# Mutating a nanobody against a bacterial toxin

The target was the toxin component of a bacterial toxin-antitoxin system.

Target sequence: MEFEFDSNKSAINKTKHGIDFIEAQKLWTDVNRIEISARTEDEARFLVIAKIADKHWSGVITYRNDKIRIISVRRSRNEEVKIYES

Starting nanobody sequence: QVQLQESGGGLVQPGGSLRLSCAASGSVSVILSRGWYRQAPGKQRELVAAITLIGSTDYADSVKGRFTISRDNAKNTVYLQMNSLKPEDTAVYYCTARNMFTDTEYWGQGTQVTVSS

Backbone model:
Amino acid sequence: MEFEFDSNKSAINKTKHGIDFIEAQKLWTDVNRIEISARTEDEARFLVIAKIADKHWSGVITYRNDKIRIISVRRSRNEEVKIYES
Amino acid sequence: QVQLQESGGGLVQPGGSLRLSCAASGSVSVILSRGWYRQAPGKQRELVAAITLIGSTDYADSVKGRFTISRDNAKNTVYLQMNSLKPEDTAVYYCTARNMFTDTEYWGQGTQVTVSS
């Protein structure tokens, strides 16, 4: 499983949401993670809902050349937690 | 690019029922959840009910057992069935939707519900 991301966006994400895109890769260690797809105008995007320890995180990603491109990550909203726990 | 159209508000006596509807159009595939908020005069907006794309629901304690949120995915429409209405349910009711990928929230214009003798 290989990841890619914009390093400047990763640093901004850390400042804004308390997690960078290296740390966010731990979401893929959660075997119970949920992945939901929707097509945007440009490409298919996915919402990944997973736990790191006891906290729920939601990531926006796309797939490029068999790599996971991380676009953003934040603490899960209440409705995202409900989806994960259902 | 999501538009929400509400209907079904009005005046009703205590103990009565109303059904609110909210049709969504536009980029509906990006919607994570739909819901209803209400705001009474001089008060803050409060969540009434919400439903996710997989059907999980949430309700304010004050409406549990009386209100039911449901959806019709073929029509991109959510409903709020309001039973056993009380004067304290008087408010403007707003339907809402949340974008899956961004912080964007979409809001209807609101529909008045008045519960009065």

All structures and binding effects described here were predicted by computation, not measured.

## R34T

Arg34, in the binder's CDR1 loop, had no steady contact with the target. The R34T mutant was predicted to engage the target more strongly than the starting design did, and it became the running best.

Thr34 made no steady contact either. Elsewhere, binder Asp103 gained a salt bridge to target Arg77, while binder Leu32, Asn99 and Met100 lost contacts with target Glu79, Arg77 and Ala38, respectively. The benefit was probably indirect, and these shifts did not clearly explain it.

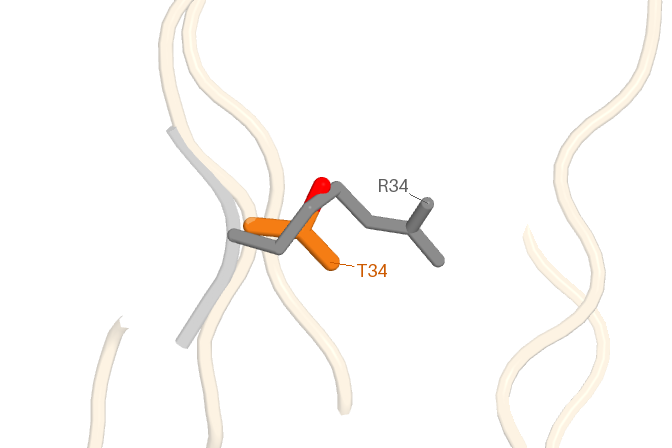
The R34T site, with the old side chain gray and the new one orange; target residues, blue in close-ups, are too distant to appear here. Dashes in these pictures mark polar contacts in a single prediction; the text goes by what most predictions agree on, which may be fewer bonds.

## R98E and T102S

In the binder's CDR3, Arg98 formed a salt bridge with target Glu79 and lay against the like-charged target Arg77, while Thr102 had no steady contact. R98E with T102S was expected to make binding much weaker, and the pair was discarded.

Glu98 only grazed those target residues. Ser102 gained a backbone hydrogen bond to Arg77, but binder Ser33 lost its hydrogen bond to Glu79, and binder Asp103 its salt bridge to Arg77. A carboxylate near Glu79 may have been repelled, although neither mutation was tested alone.

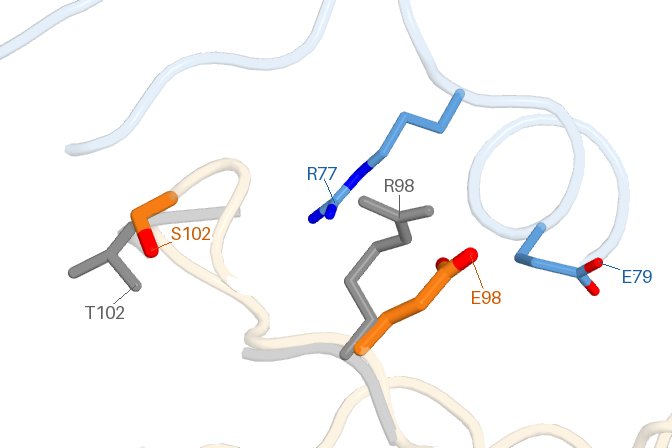
R98E and T102S beside target Arg77 and Glu79.

## R98L and N99H

Binder Arg98, beside target Arg77 and Glu79, was mutated again, now with its neighbor Asn99, which lacked a steady contact. Together, R98L and N99H improved predicted binding, and the mutant became the running best.

Leu98 rested against Glu79, and binder His99 and Met100 gained backbone hydrogen bonds to Arg77. Binder Leu53 and Met100 also picked up packing with target Ile36 and Ala38, respectively. The Ser33 hydrogen bond and the Asp103 bridge to Arg77 were lost here too, so neither seemed essential. An uncharged residue at 98 plausibly let CDR3 settle against Arg77, though His99 may have shared the credit.

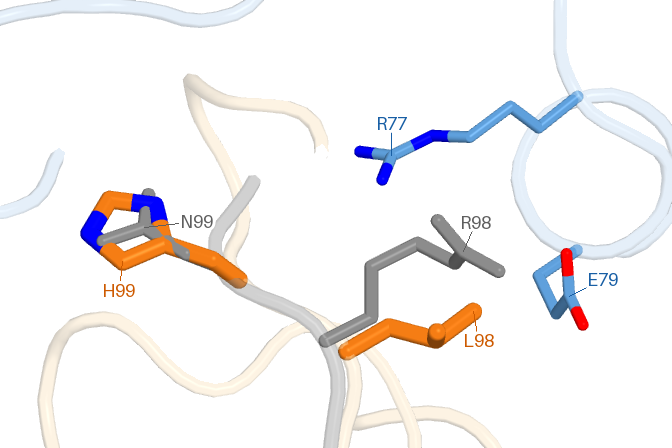
R98L and N99H beside target Arg77 and Glu79.

## S33N

Ser33, in the binder's CDR1, sat against Glu79 on a target helix. Carrying S33N, the binder was predicted to bind worse than the running best, so serine stayed.

Asn33 still touched Glu79, and the contacts did not explain the decline. The larger amide may simply have fitted less comfortably.

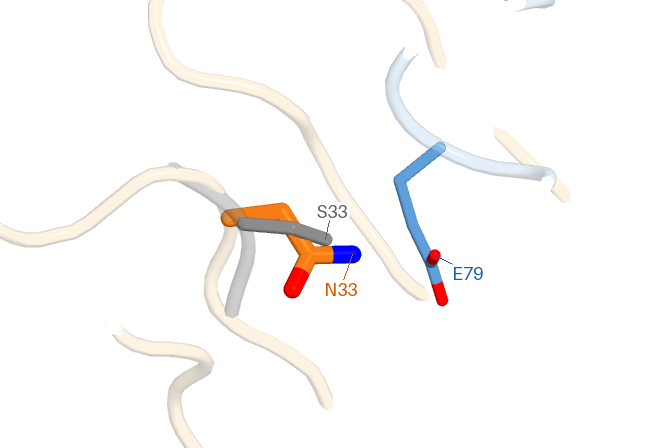
S33N next to target Glu79.

## S29H and V30L

The binder's CDR1 residues Ser29 and Val30 only brushed Ala38 and Arg39 on a target strand. In the model, the mutant with S29H and V30L associated with the target more readily than the running best, which it replaced.

His29 formed a hydrogen bond to the backbone of Arg39, while Leu30 lightly touched target Ala38, Arg39 and Thr40. Histidine probably spanned a gap that serine could not, but this mutant did not separate the two contributions.

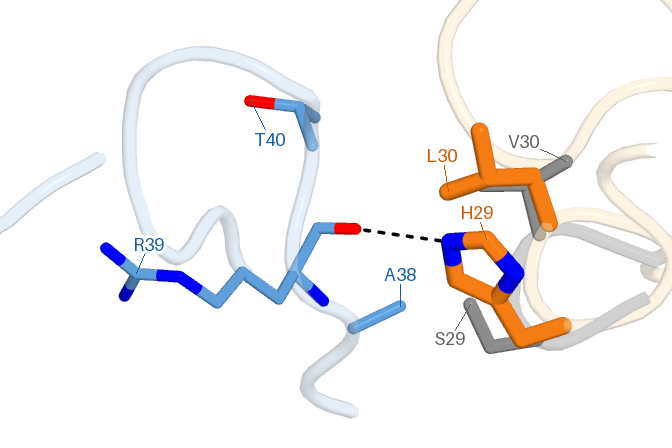
S29H and V30L near target Ala38, Arg39 and Thr40.

## L32A and D58N

Binder Leu32 in CDR1 packed against Glu80 and Ile83 of the target helix. Binder Asp58 in CDR2 hydrogen-bonded to target Asn78 and lay against target Lys82, forming a salt bridge. The computed effect of L32A with D58N was highly unfavorable, and neither was kept.

The mutant could not be placed on the target with confidence. Alanine would offer less hydrophobic surface and asparagine no charge for Lys82, and either loss might have been responsible.

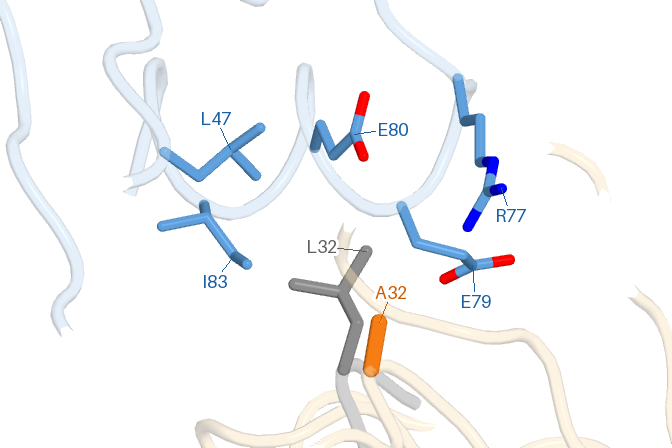
The L32A site with target Leu47, Arg77, Glu79, Glu80 and Ile83.

## T52F

Thr52, in the binder's CDR2, touched target Glu79 and Ile83. The T52F mutant was predicted to engage the target far less strongly than the running best did, and it was set aside.

Phe52 kept contact with Glu79 but met target Lys82 in place of Ile83, and binder Ser33 lost its packing with Glu79. The ring was probably too bulky to sit against the helix without displacing its neighbors.

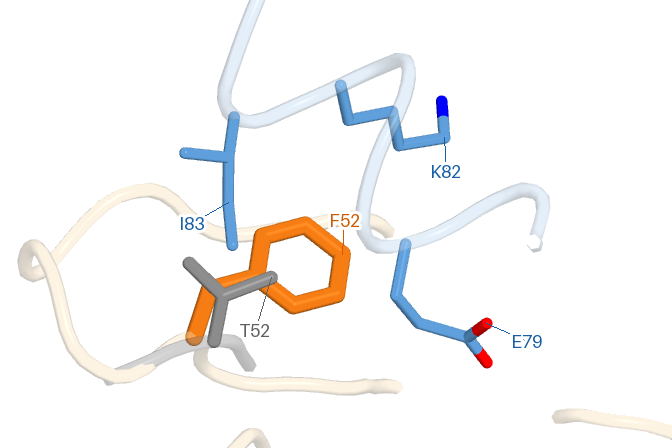
T52F beside target Glu79, Lys82 and Ile83.

## L30S

Binder Leu30 made only glancing contact with target Ala38, Arg39 and Thr40. There was reason to expect that L30S made binding much weaker, so leucine remained.

Ser30 had no steady contact, and binder His29 lost its hydrogen bond to the Arg39 backbone. A hydrophobic residue at 30 may therefore have helped to position CDR1, despite contributing little direct contact.

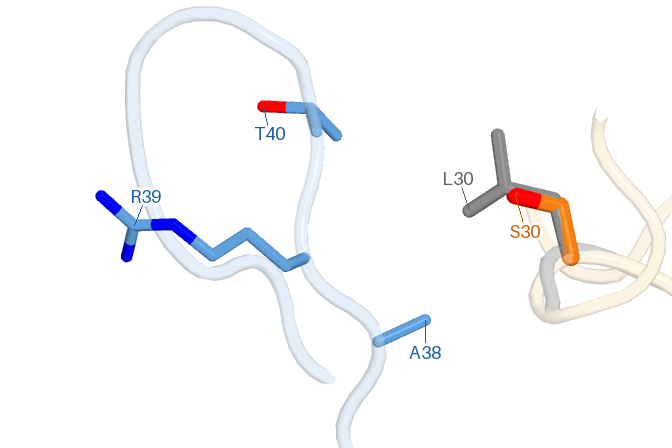
L30S near target Ala38, Arg39 and Thr40.

## L32F and S56G

Binder Leu32 lay against target Glu80 and Ile83, while Ser56 in CDR2 skimmed target Lys82 and Ser86. L32F with S56G greatly impaired predicted binding, and the running best was unchanged.

Phe32 added contacts with target Leu47 and Glu79, binder Leu98 reached target Arg77, and Gly56 had no steady partner. However, binder Ser33 and Thr52 lost their packing with Glu79, as did binder Met100 with target Ile36. The ring may have gained contacts at its neighbors' expense, or glycine may have loosened CDR2.

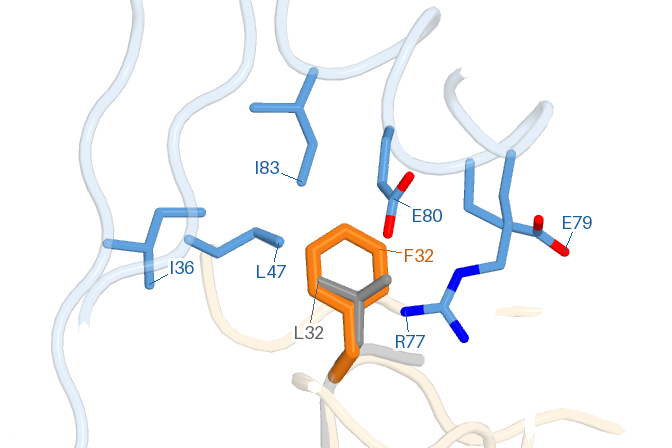
The L32F site among target Ile36, Leu47, Glu79, Glu80 and Ile83.

## I54R

Ile54, in the binder's CDR2, rested on target Ile83. Carrying I54R, the binder was predicted to bind about as well as the running best, and the mutation was not adopted.

Arg54 also rested on Ile83. Its aliphatic stem could presumably stand in for isoleucine while the charged tip stayed in solvent.

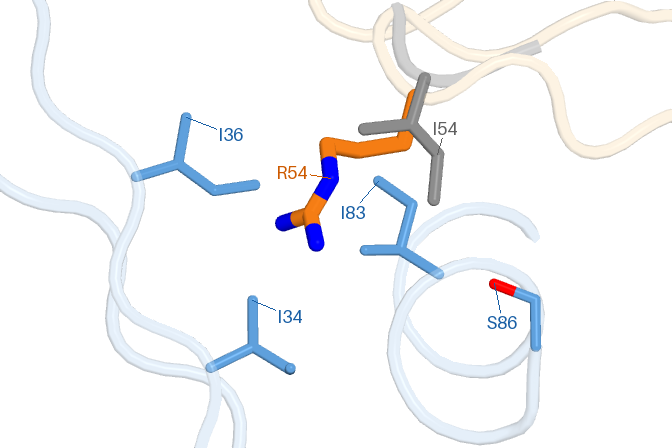
I54R with target Ile34, Ile36, Ile83 and Ser86.

## S33R

Binder Ser33, in contact with target Glu79, was next replaced by arginine. The modelled S33R mutant associated with the target much less readily than the running best and was dropped.

Arg33 touched Glu79 but formed no salt bridge. Binder Leu98 gained contact with target Arg77, whereas binder Thr52, Asp58 and Phe101 lost packing with target Glu79, Lys82 and Thr40, respectively. Crowding seemed to outweigh any attraction between opposite charges.

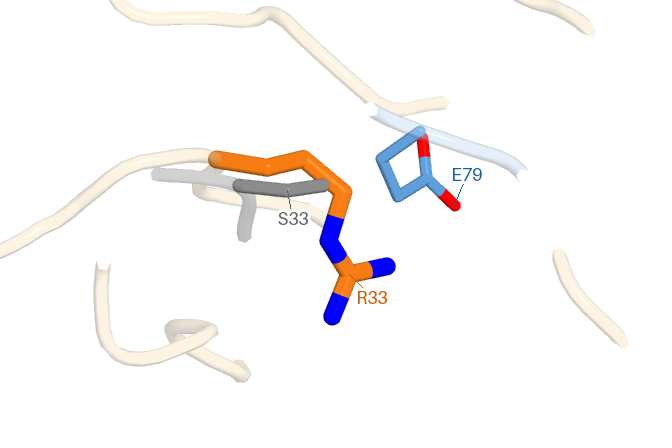
S33R next to target Glu79.

## T52G

This mutation removed the side chain of binder Thr52, which had lain against target Glu79 and Ile83. T52G had essentially no effect on computed binding, and threonine was retained.

Gly52 scarcely reached Glu79, but binder Leu32 now packed against that residue, Leu53 made a backbone hydrogen bond with it, and Ser56 also hydrogen-bonded to it. Meanwhile, binder Leu32, Ser33 and Asp58 lost packing with target Ile83, Glu79 and Lys82, respectively. The gains apparently balanced the losses, suggesting that a gap here was easier to accommodate than a ring.

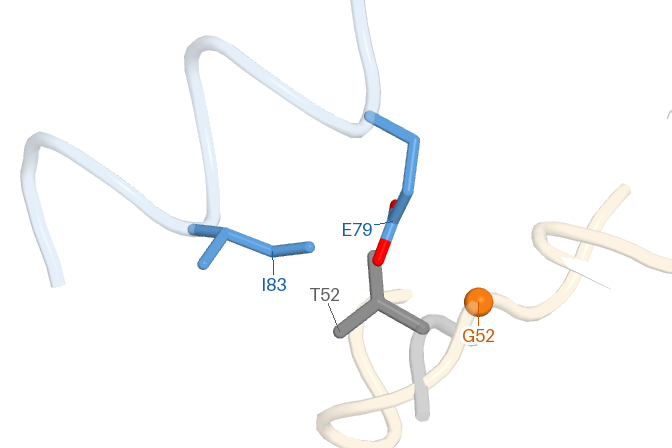
T52G beside target Glu79 and Ile83.

## S33L and D103N

Binder Ser33 touched target Glu79, and Asp103 in CDR3 formed a salt bridge with Arg74 on a target strand. The mutant with S33L and D103N was predicted to engage the target far less strongly than the running best did, and it was rejected.

No reliable bound arrangement emerged. Leucine may have crowded position 33, and asparagine would lack the charge that paired with Arg74, but these effects could not be separated.

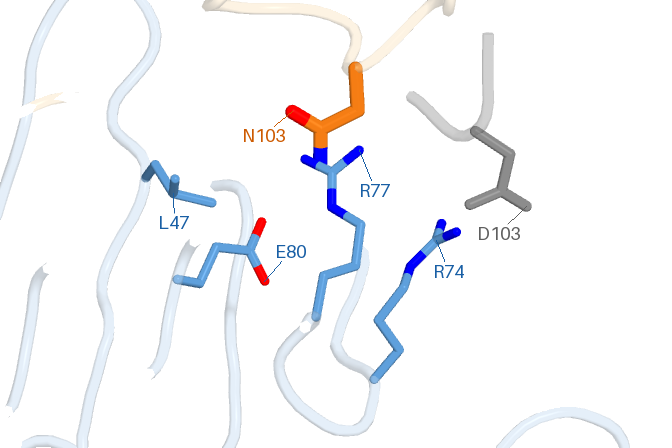
The D103N site, laid onto the earlier design's pose, with target Leu47, Arg74, Arg77 and Glu80.

## M100Y

Met100, in the binder's CDR3, nestled against target Ile36, Ala38 and Leu47 and made a backbone hydrogen bond to target Arg77. M100Y was expected to make binding much weaker, so methionine stayed.

The modelled complex was too uncertain for new contacts to be read. The hydrophobic patch on the target's strands probably suited a slender, flexible side chain better than a rigid ring bearing a hydroxyl.

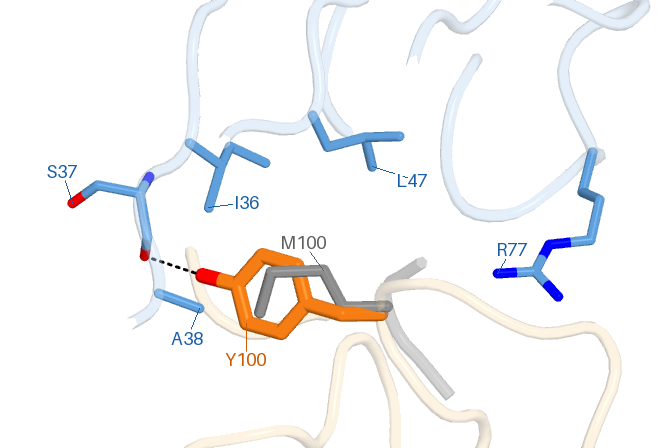
M100Y with target Ile36, Ser37, Ala38, Leu47 and Arg77.

## S56N and F101Y

Binder Ser56 lightly touched target Lys82 and Ser86, whereas Phe101 in CDR3 packed broadly against target Ala38, Thr40, Arg45, Phe46, Leu47 and Val60. S56N with F101Y severely impaired predicted binding, and neither was carried forward.

Asn56 remained peripheral. Tyr101 hydrogen-bonded to the Arg45 backbone but lost Ala38 and Thr40, and binder His29 lost its bond to target Arg39. Accommodating the hydroxyl may have shifted the ring in this largely hydrophobic site, although an effect of S56N could not be excluded.

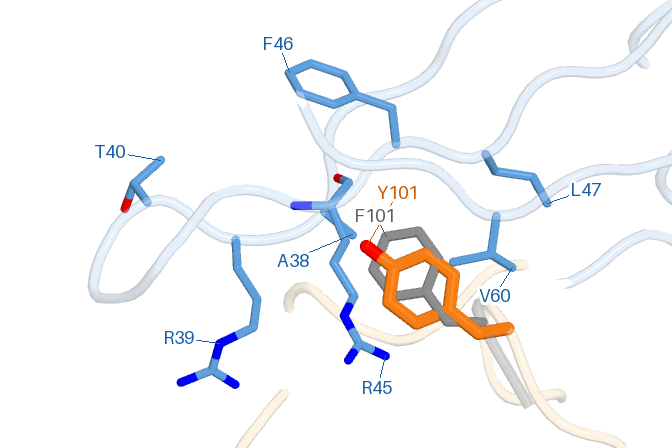
The F101Y site among target Ala38, Thr40, Arg45, Phe46, Leu47 and Val60.

## T52W

Binder Thr52, which met Glu79 and Ile83 on the target helix, was changed to tryptophan. Carrying T52W, the binder was predicted to bind far worse than the running best, which stayed in place.

The mutant had no convincing position on the target. Together with the phenylalanine and glycine mutants, this suggested a limit on size at position 52.

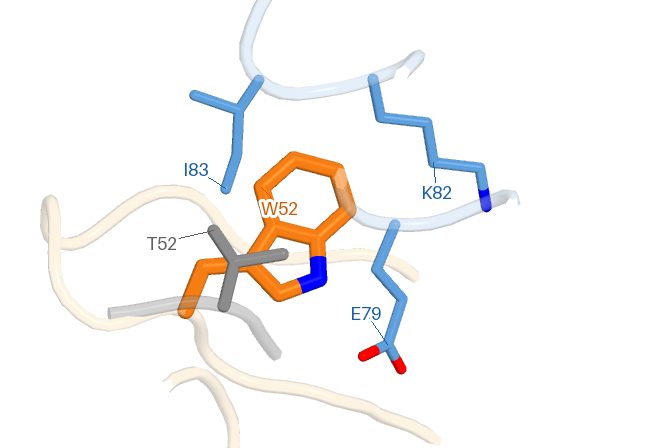
T52W beside target Glu79, Lys82 and Ile83.

## H29N and L32A

Binder His29 hydrogen-bonded to the backbone of target Arg39, and binder Leu32 leaned on target Glu80 and Ile83. With H29N and L32A, the binder was computed to associate much less readily than the running best, and both mutations were discarded.

Its placement on the target was uncertain. Both mutants containing L32A had fared this way, which pointed toward lost leucine packing, but L32A was never tested alone, and the shorter Asn29 might also have failed to reach Arg39.

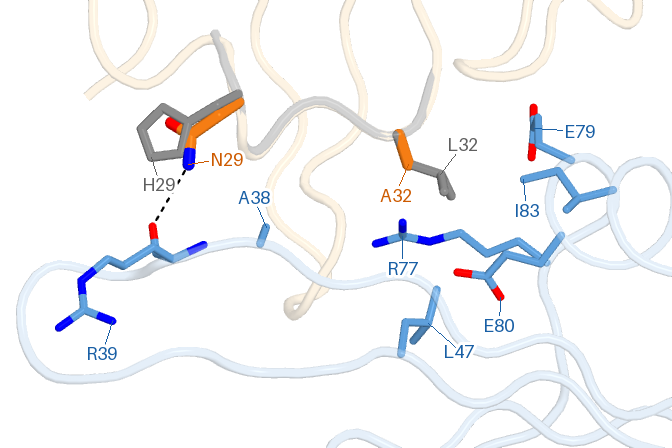
H29N and L32A with target Ala38, Arg39, Glu80, Ile83 and nearby residues.

## S33H and M100L

Binder Ser33 touched target Glu79, while binder Met100 covered target Ile36, Ala38 and Leu47 and made a backbone hydrogen bond to target Arg77. The predicted effect of S33H with M100L was strongly unfavorable, and the pair was not kept.

His33 still touched Glu79, but binder Thr52 no longer packed there. Leu100 preserved methionine's contacts except for Ala38. Crowding at 33 would agree with the other mutants at that position, though branched leucine may also have fitted the patch less well.

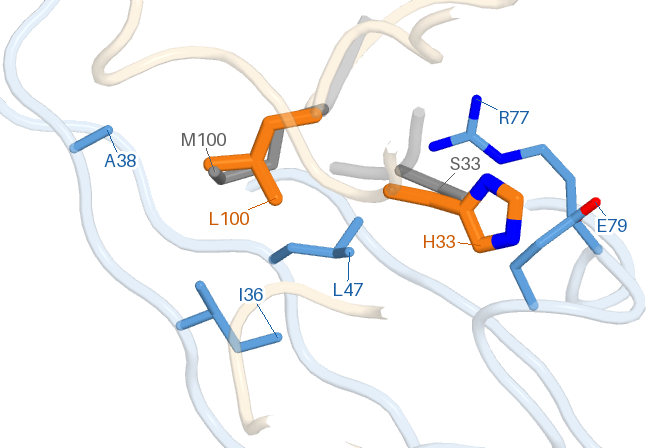
S33H and M100L with target Ile36, Ala38, Leu47, Arg77 and Glu79.

## The final design: S29H, V30L, R34T, R98L and N99H

The best design overall was the running best established by S29H and V30L, which already carried R34T, R98L and N99H. It was predicted to bind far better than the starting nanobody, and its interface was modelled with confidence.

Final sequence: QVQLQESGGGLVQPGGSLRLSCAASGSVHLILSTGWYRQAPGKQRELVAAITLIGSTDYADSVKGRFTISRDNAKNTVYLQMNSLKPEDTAVYYCTALHMFTDTEYWGQGTQVTVSS

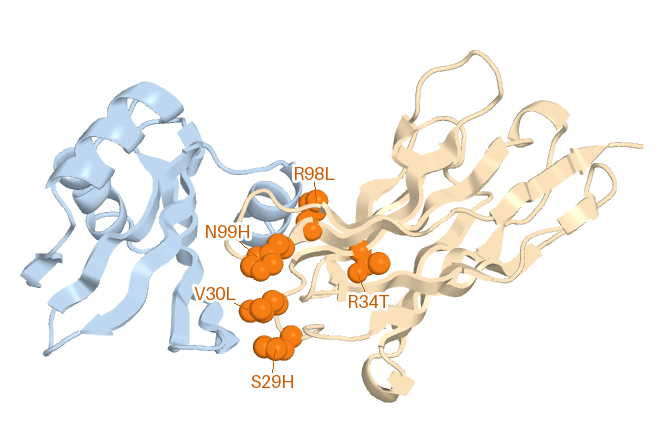
The whole final complex, with the target pale blue, the binder pale orange and the side chains that differ from the start as orange spheres.

## What the predictions favored

On the target's strands, the predictions favored a hydrophobic CDR3 tip: flexible binder Met100 over target Ile36, Ala38 and Leu47, and nonpolar, aromatic Phe101 reaching target Phe46 and Val60. Binder His99, Met100 and Thr102 made backbone hydrogen bonds to target Arg77, with uncharged Leu98 alongside. In CDR1, the favored design had His29 reaching the target's Arg39 backbone, hydrophobic Leu30 beside it, and threonine in place of arginine at 34.

Against the target helix, the preferred binder residues were a medium-sized leucine at 32, serine at 33 and a small residue at 52, while position 54 accepted isoleucine or arginine. Binder Asp58 and Asp103 paired with target Lys82 and Arg74, respectively, and seemed worth keeping acidic, although each was mutated only alongside another residue.

The clearest things to avoid were larger side chains at binder position 33, aromatic rings at 52, serine at 30 and tyrosine at 100. Paired mutations also cast doubt on glutamate at 98, tyrosine at 101, and shrinking or enlarging Leu32.